Researcher: The target is L-rhamnose mutarotase from Sphingomonas: MTRALFALDLDNDPELIAAYEARHAPGSVWPEIVHDIRQRGYREMEIWRVANRLVMLAEIVPEGLTPSAPELQPIIDQWESEMDAYQRPIASGSPKWLPMTRIFALDEQPAA

The starting binder is a nanobody, numbered sequentially along its chain: EVQLVESGGGLVQAGGSLRLSCVASGITVELTVMAWYRQPPGNERDWVATILTDEITYADSVKGRFTVSRDNAKNTLYLQMNSLEPEDTATYYCWDFMRDIWGQGTLVTVSS

Co-folded model of the target and the binder:
């Protein structure tokens, strides 16, 4: 089990930010998308926001990572296309959600 | 166009070493979750290792013998394989988990 953090920006528009949050309220995410997330190897997933910046905190199973089922791809594509209206990817040439680098860990510091 | 191209496979004696390369284009290996898989002849693909930013996780069967590294300037992922055993004979693949894109594979044959 590995903790992973990812970043993604939203368009800095309060109405779009509110709509994005509504799309992720309990029961609002399409069941097929939730199923795909679990099948791909995510055990836990949370999305946090400050201003227009999102951070996804996930627990992943590195030995259990799998491709999406091919039959789910059309609905995944549609969900992602709808999310494009809200999201502003931080970097081109990569996935929307960028893995973050941990730059400090208290447990790796000398005892004080 | 996104491509992953593995190379460095070949025939090697048991106890020997090989270094595999996975050269990427159209994606940035540093900005995604990459993995090595292998497919022994007549068998399913088996997980070898995952690299997520600065964390690398290995399958028990290769831990201590195989090392993953990344050269960001060359956009290349490496698999250094030491103390090779006949059971390591397989086609080795690199995989971009986030985009679900596989390389073509490179064959490693370990003779006894």
């Amino acid at each position: 089990m590995t903790r992973a953090l990812f970043a993604l920006d939203l368009d800095n528009d309060p109405e779009l930010i509110a709509a994005y949050e509504a799309r992720h309220a309990p029961g609002s995410v399409w069941p097929e998308i939730v199923h795909d997330i679990r099948q791909r190897g995510y055990r836990e997933m949370e999305i946090w926001r400050v201003a227009n910046r999102l951070v996804m905190l996930a627990e992943i199973v590195p030995e259990g990572l799998t491709p999406s089922a091919p039959e789910l791809q059309p609905i995944i594509d549609q969900w992602e296309s709808e999310m494009d209206a809200y999201q502003r990817p931080i970097a081109s040439g990569s996935p929307k959600w960028l893995p973050m680098t941990r730059i400090f860990a208290l447990d790796e510091q000398p005892a004080a | 166009e996104v491509q992953l191209v593995e190379s460095g496979g070949g025939l090697v004696q048991a106890g020997g070493s090989l270094r595999l390369s996975c050269v990427a284009s159209g994606i940035t290996v540093e900005l995604t979750v990459m993995a090595w898989y292998r497919q022994p002849p007549g068998n399913e693909r088996d997980w070898v290792a995952t690299i997520l930013t600065d964390e690398i996780t290995y399958a028990d069967s290769v831990k201590g013998r195989f090392t993953v590294s990344r050269d960001n300037a060359k956009n290349t992922l490496y698999l250094q394989m030491n103390s090779l055993e006949p059971e390591d004979t397989a086609t080795y693949y690199c995989w971009d988990f986030m985009r679900d894109i596989w390389g073509q594979g490179t064959l490693v044959t370990v003779s006894s």

Where do they meet?

Modeller: The nanobody covers a strand surface around target Ala4 and Phe6, and loops around target Pro62 to Pro67 and Ser94 to Pro99. All structures and binding outcomes here are computed estimates, not measurements.

Researcher: The first round mutates the binder's glycine 26 to glutamine and aspartate 100 to leucine. Is binding weaker?

Modeller: Yes, far weaker in the prediction. CDR1's Gly26 grazes target Gly93 and CDR3's Asp100 rests against target Pro67, but the mutant cannot be placed reliably, leaving the cause unclear.

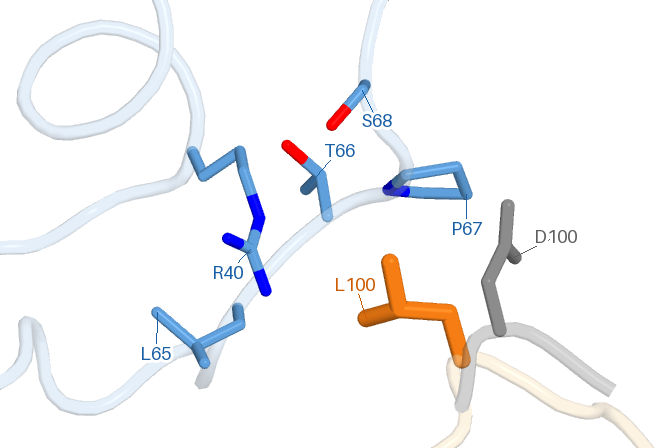
Aspartate 100 to leucine near target Arg40 and Pro67, with the old side chain gray, the new orange and target residues blue. In every panel, a dashed line is a polar contact in that particular model; the discussion ignores those that don't recur across predictions.

Researcher: Would glycine 26 to alanine with leucine 31 to threonine hold more firmly?

Modeller: No, much less firmly, as modelled. Threonine offers less hydrophobic surface than CDR1's Leu31, which meets target Ser94, but no dependable pose emerges to test that explanation.

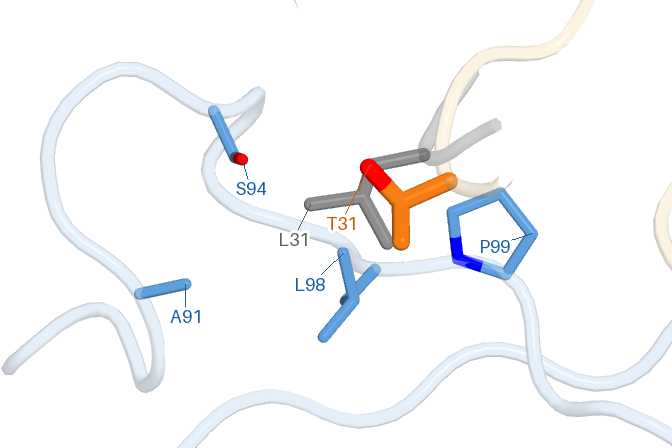
Leucine 31 to threonine near target Ser94 and Leu98.

Researcher: What do you anticipate from leucine 52 to isoleucine with arginine 99 to glycine?

Modeller: A predicted improvement, making this the baseline. In CDR2, Ile52 trades leucine's contact with target Ala4 for Thr2 and Ile60. In CDR3, Gly99 gives up arginine's contact and backbone hydrogen bond with target Ser94. The branched isoleucine may suit the strands better, though either mutation could be responsible.

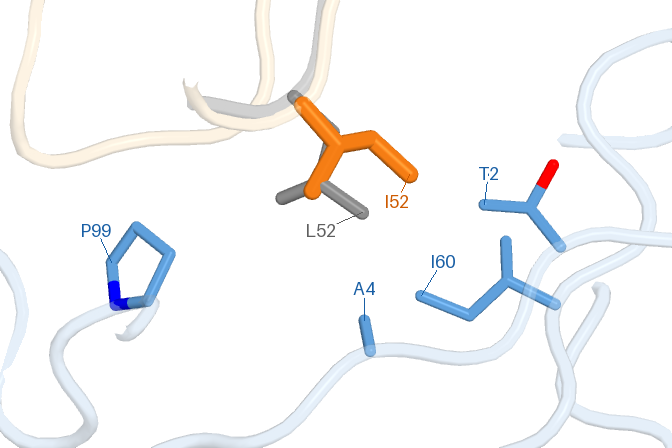
Leucine 52 to isoleucine near target Thr2, Ala4 and Ile60.

Researcher: Do leucine 31 to phenylalanine and threonine 50 to isoleucine weaken binding?

Modeller: Yes, greatly, by prediction, and the pose becomes uncertain. Leu31 only skims the target here. Isoleucine lacks the hydroxyl of CDR2's Thr50, which hydrogen-bonds to the backbone of target Pro62, but neither mutation can be singled out.

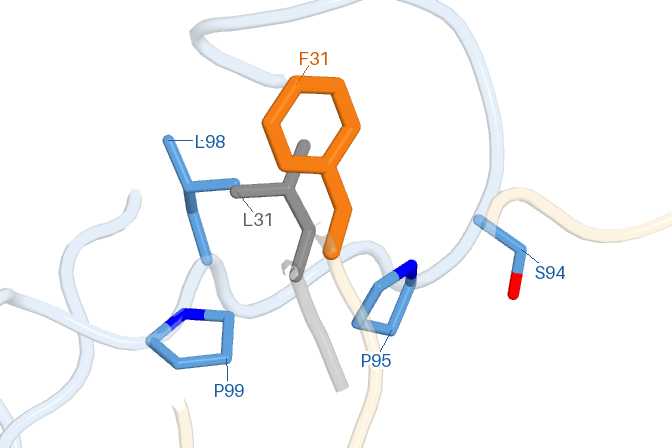
Leucine 31 to phenylalanine near target Ser94 and Pro95.

Researcher: Would leucine 31 to isoleucine with glutamate 55 to leucine tighten the grip?

Modeller: No, the modelled grip is far looser. Ile31 settles against target Ser94 and CDR2's Leu55 against target Thr2, where their predecessors only brushed. These closer contacts don't explain the loss.

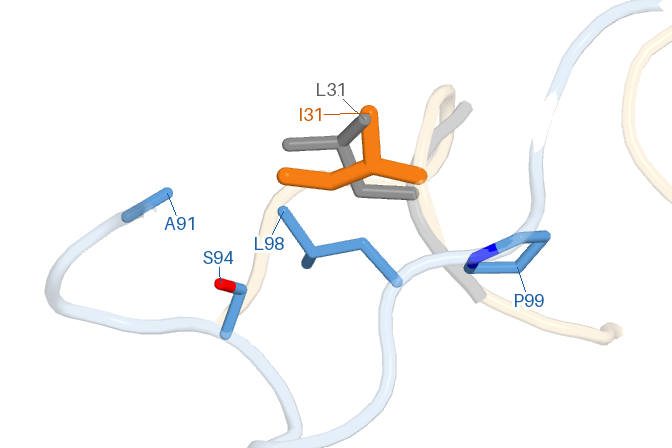
Leucine 31 to isoleucine near target Ser94 and Pro99.

Researcher: What about threonine 32 to asparagine with threonine 53 to alanine?

Modeller: Essentially no predicted change, so the baseline stays. CDR1's Asn32 keeps the contact with target Pro95. CDR2's smaller Ala53 draws back from target Pro99 and Met100, while binder Ile52 reaches target Ala4, perhaps compensating.

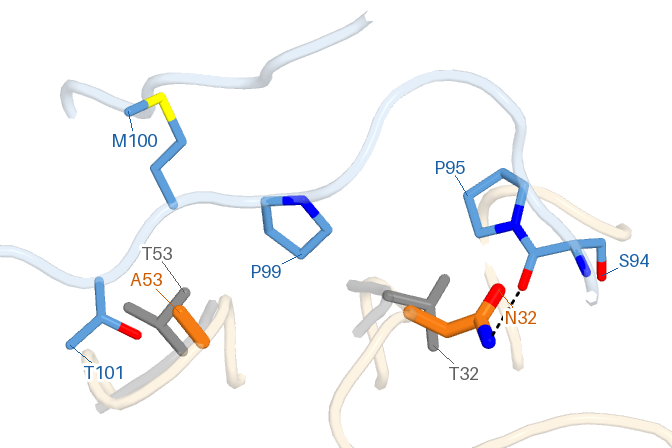
Threonine 32 to asparagine and threonine 53 to alanine near target Pro95, Pro99 and Met100.

Researcher: Is it a weaker binder with valine 33 to leucine and isoleucine 52 to valine?

Modeller: Yes, predicted to be much weaker, with no reliable pose. CDR1's Val33 meets target Phe6, and Ile52 meets target Thr2 and Ile60. Enlarging one and shortening the other may spoil the fit across the strands.

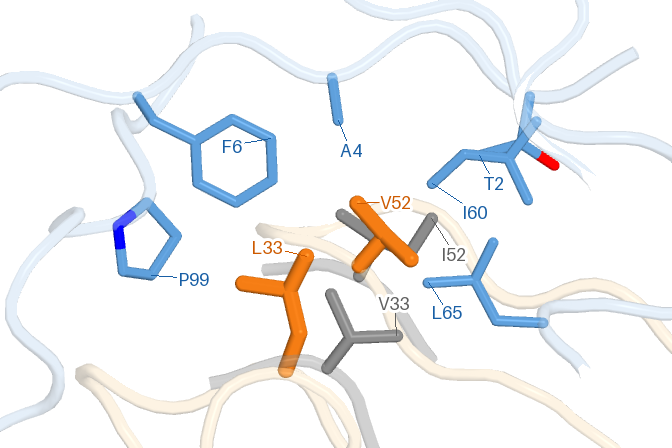
Valine 33 to leucine and isoleucine 52 to valine near target Ala4, Phe6 and Ile60.

Researcher: Would isoleucine 27 to valine with threonine 32 to asparagine hold better?

Modeller: No, less firmly in the model. CDR1's residue 27 shifts its faint contact from target Gly93 to Ser94 and Pro95. Asn32 now only grazes target Pro95, and binder Thr53 leaves target Pro99, suggesting a looser seat on this loop.

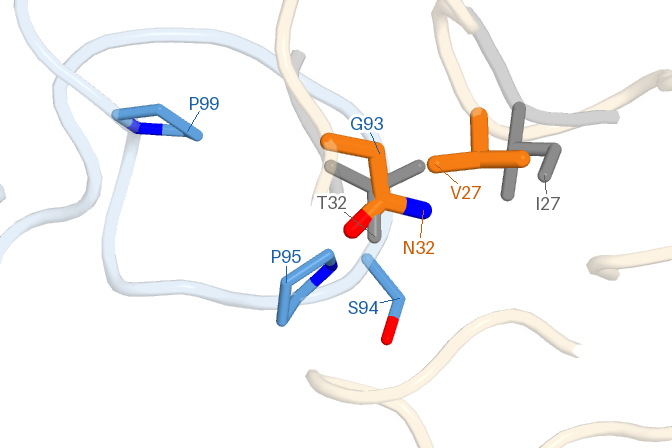
Isoleucine 27 to valine and threonine 32 to asparagine near target Gly93, Ser94 and Pro95.

Researcher: What do you expect from valine 33 to tyrosine with aspartate 54 to tyrosine?

Modeller: A large predicted decline, without a trustworthy pose. CDR2's Asp54 merely brushes target Thr101. Val33 already touches target Phe6, so a ring there may be too bulky.

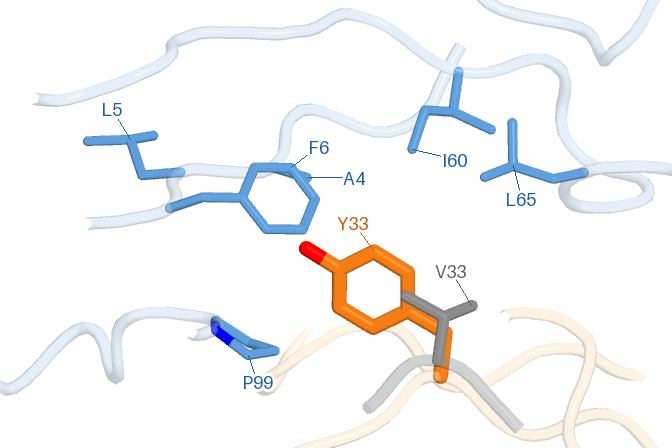
Valine 33 to tyrosine near target Phe6 and Ile60.

Researcher: Do threonine 50 to serine and phenylalanine 97 to histidine make binding weaker?

Modeller: Yes, far weaker, as computed. CDR3's His97 stays against target Arg40 and Leu65 and hydrogen-bonds to Tyr42, but loses phenylalanine's backbone bond to Arg40. Binder Ser50, Trp47 and Thr57 lose bonds or contact with target Pro62. The new polar contacts apparently cannot compensate.

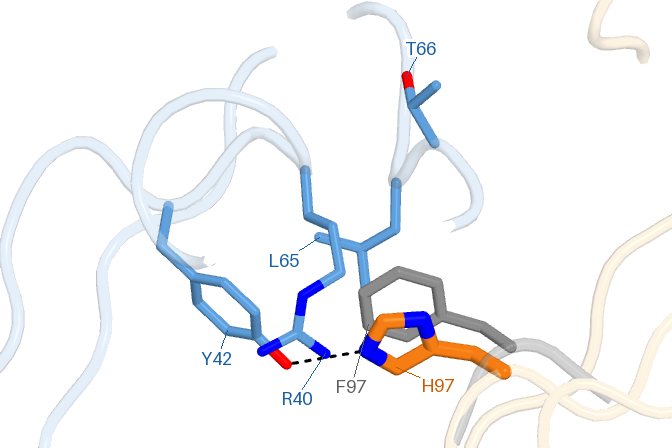
Phenylalanine 97 to histidine near target Arg40, Tyr42 and Leu65.

Researcher: Would threonine 53 to glutamine with phenylalanine 97 to proline hold more firmly?

Modeller: No, the predicted hold is much poorer. Gln53 preserves threonine's contacts. Pro97 keeps target Leu65 and the backbone bond to Arg40, but loses packing with Arg40 and Tyr42, and the binder's hydrogen bonds to target Pro62 disappear. Proline may constrain CDR3 awkwardly.

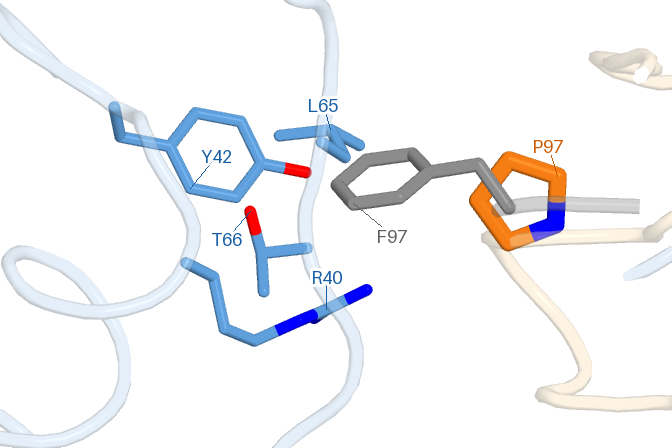
Phenylalanine 97 to proline near target Arg40, Tyr42 and Leu65.

Researcher: And threonine 57 to methionine with phenylalanine 97 to valine?

Modeller: An improvement in predicted binding, and the new baseline. CDR2's Thr57 meets only target Pro62, whereas the long, flexible Met57 also reaches Thr2 and Ile60. Val97 retains just target Leu65. The hydrogen bonds to target Arg40 and Pro62 go, so they seem dispensable here, perhaps offset by methionine's nonpolar surface.

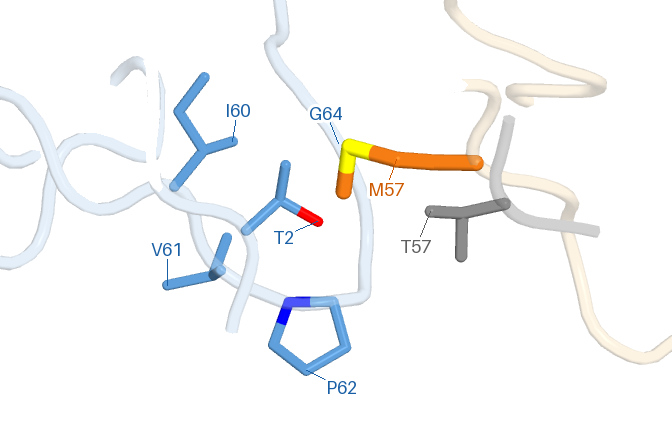
Threonine 57 to methionine near target Thr2, Ile60 and Pro62.

Researcher: Does isoleucine 27 to glutamine with tryptophan 95 to tyrosine weaken it?

Modeller: Yes, sharply, in the prediction. Gln27 gains target Ser94 and Pro95. However, CDR3's Trp95 spans target Leu65, Thr66 and Pro67, and the smaller tyrosine covers only Pro67. Binder Met57 also leaves target Ile60 and Pro62. The broad indole ring may steady this side.

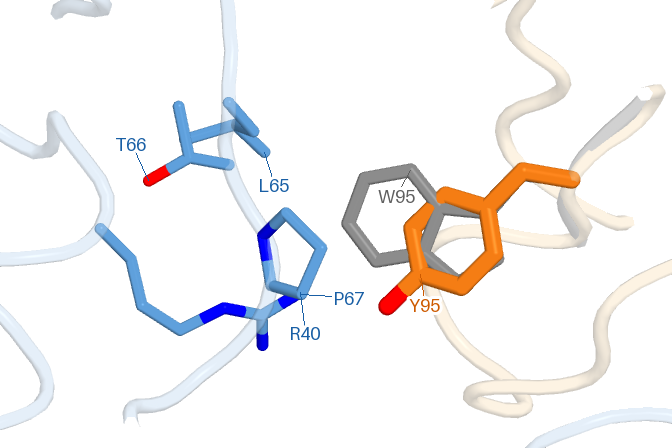
Tryptophan 95 to tyrosine near target Leu65, Thr66 and Pro67.

Researcher: Would threonine 53 to alanine with glycine 99 to leucine give a firmer hold?

Modeller: Yes, firmer as modelled, so both enter the baseline. Ala53 eases away from target Pro99 through Thr101. Leu99 lies against target Pro95, which glycine scarcely reaches, and binder Ile52 gains target Phe6. Covering the proline ring plausibly helps, though the mutations aren't separated.

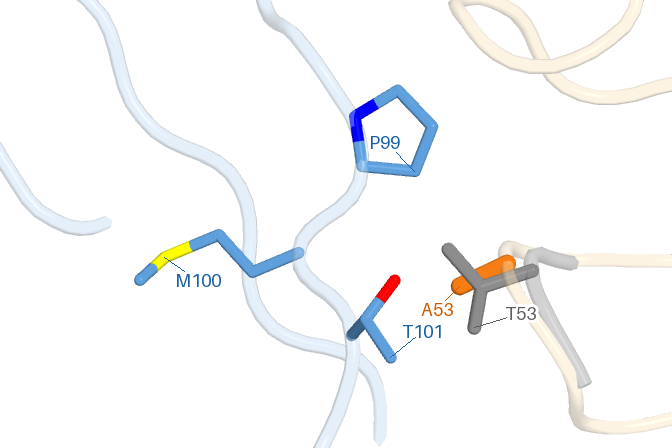
Threonine 53 to alanine near target Pro99, Met100 and Thr101.

Researcher: What would leucine 31 to phenylalanine with tryptophan 95 to proline do?

Modeller: Predicted binding declines. Phe31 moves from target Ser94 to Ala91, and binder Pro95 loses tryptophan's contacts. The framework's Tyr37 also loses its hydrogen bond to the backbone of target Leu65. This again suggests that loop favors a large ring.

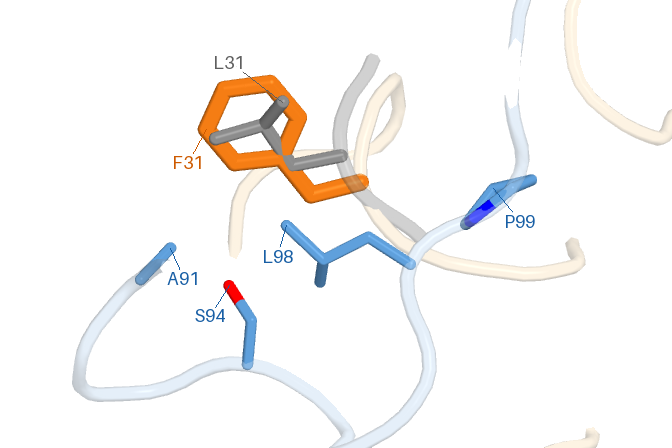
Leucine 31 to phenylalanine near target Ala91 and Ser94.

Researcher: Is binding weaker with threonine 28 to serine and valine 33 to glutamine?

Modeller: Yes, the prediction is far weaker. CDR1's Ser28 drops a faint contact with target Gly93. Gln33 still meets target Phe6, but binder Met98 no longer does. Like leucine and tyrosine, glutamine may be too large here.

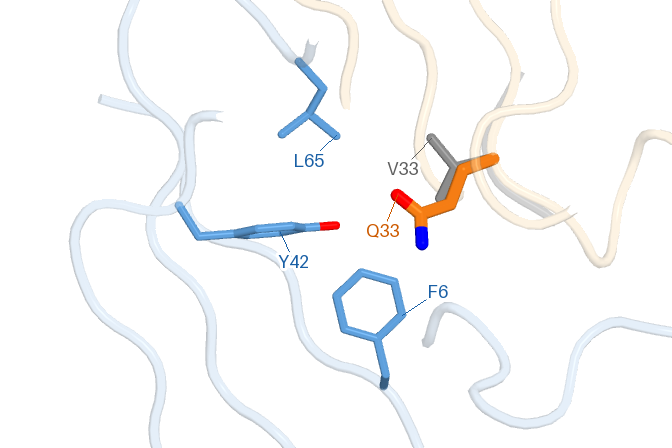
Valine 33 to glutamine near target Phe6 and Leu65.

Researcher: Would glutamate 55 to isoleucine with methionine 57 to asparagine hold more firmly?

Modeller: No, less firmly, by prediction. Ile55 grazes target Thr2 and Arg3, where glutamate has no lasting contact. Asn57 hydrogen-bonds to target Thr2 but abandons Ile60 and Pro62, probably a poor trade on this nonpolar patch.

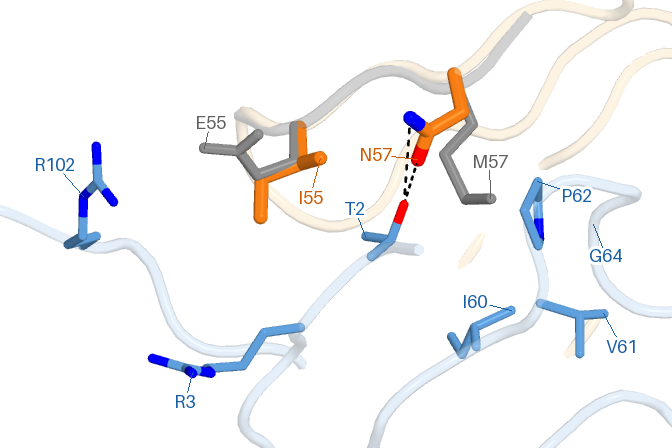
Glutamate 55 to isoleucine and methionine 57 to asparagine near target Thr2, Ile60 and Pro62.

Researcher: What do you anticipate from glycine 26 to alanine with threonine 32 to isoleucine?

Modeller: A steep predicted decline. Both keep their contacts, with target Gly93 and Pro95 respectively, but binder Leu31 leaves target Ser94 and binder Met98 leaves target Phe6. CDR1 may need glycine's flexibility, since every replacement accompanies a large loss.

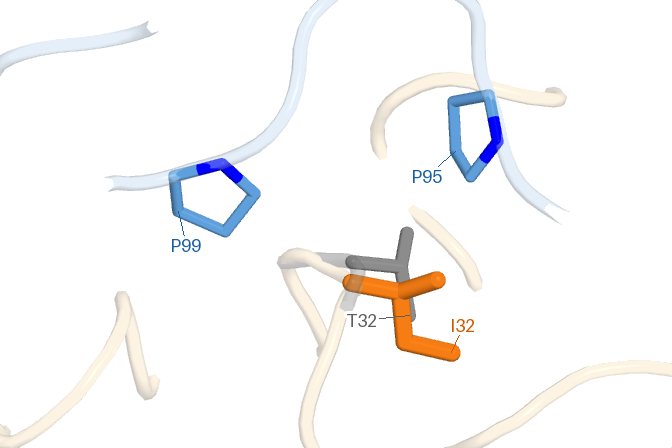
Threonine 32 to isoleucine near target Pro95 and Pro99.

Researcher: Which design is best overall?

Modeller: The baseline carrying Ile52, Ala53, Met57, Val97 and Leu99. It has a confident modelled interface and is predicted to bind far better than the start: EVQLVESGGGLVQAGGSLRLSCVASGITVELTVMAWYRQPPGNERDWVATIIADEIMYADSVKGRFTVSRDNAKNTLYLQMNSLEPEDTATYYCWDVMLDIWGQGTLVTVSS

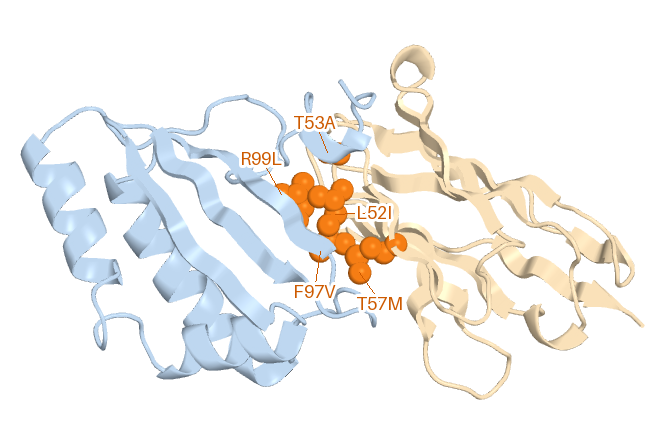
The final complex, with the target pale blue, the binder pale orange and side chains that differ from the start as orange spheres.

Researcher: So what does this target want?

Modeller: The predictions favor closely fitted nonpolar contact. On the strands, that means compact binder Val33 and flexible Met98 against target Phe6, branched Ile52 over target Ala4 and Phe6, and long Met57 across target Thr2, Ile60 and Pro62. The target's Leu65 loop suits the binder's broad Trp95, small Val97 and hydrogen-bonding Tyr37, with Trp47 alongside. Target Ser94 and Pro95 suit binder Ile27, Leu31, Thr32 and Leu99.

They disfavor enlarging binder residue 33, shrinking Trp95, replacing Gly26 or Leu31, and exchanging Met57's reach for a hydrogen bond. Because the mutations come in pairs, each position's lesson remains an inference.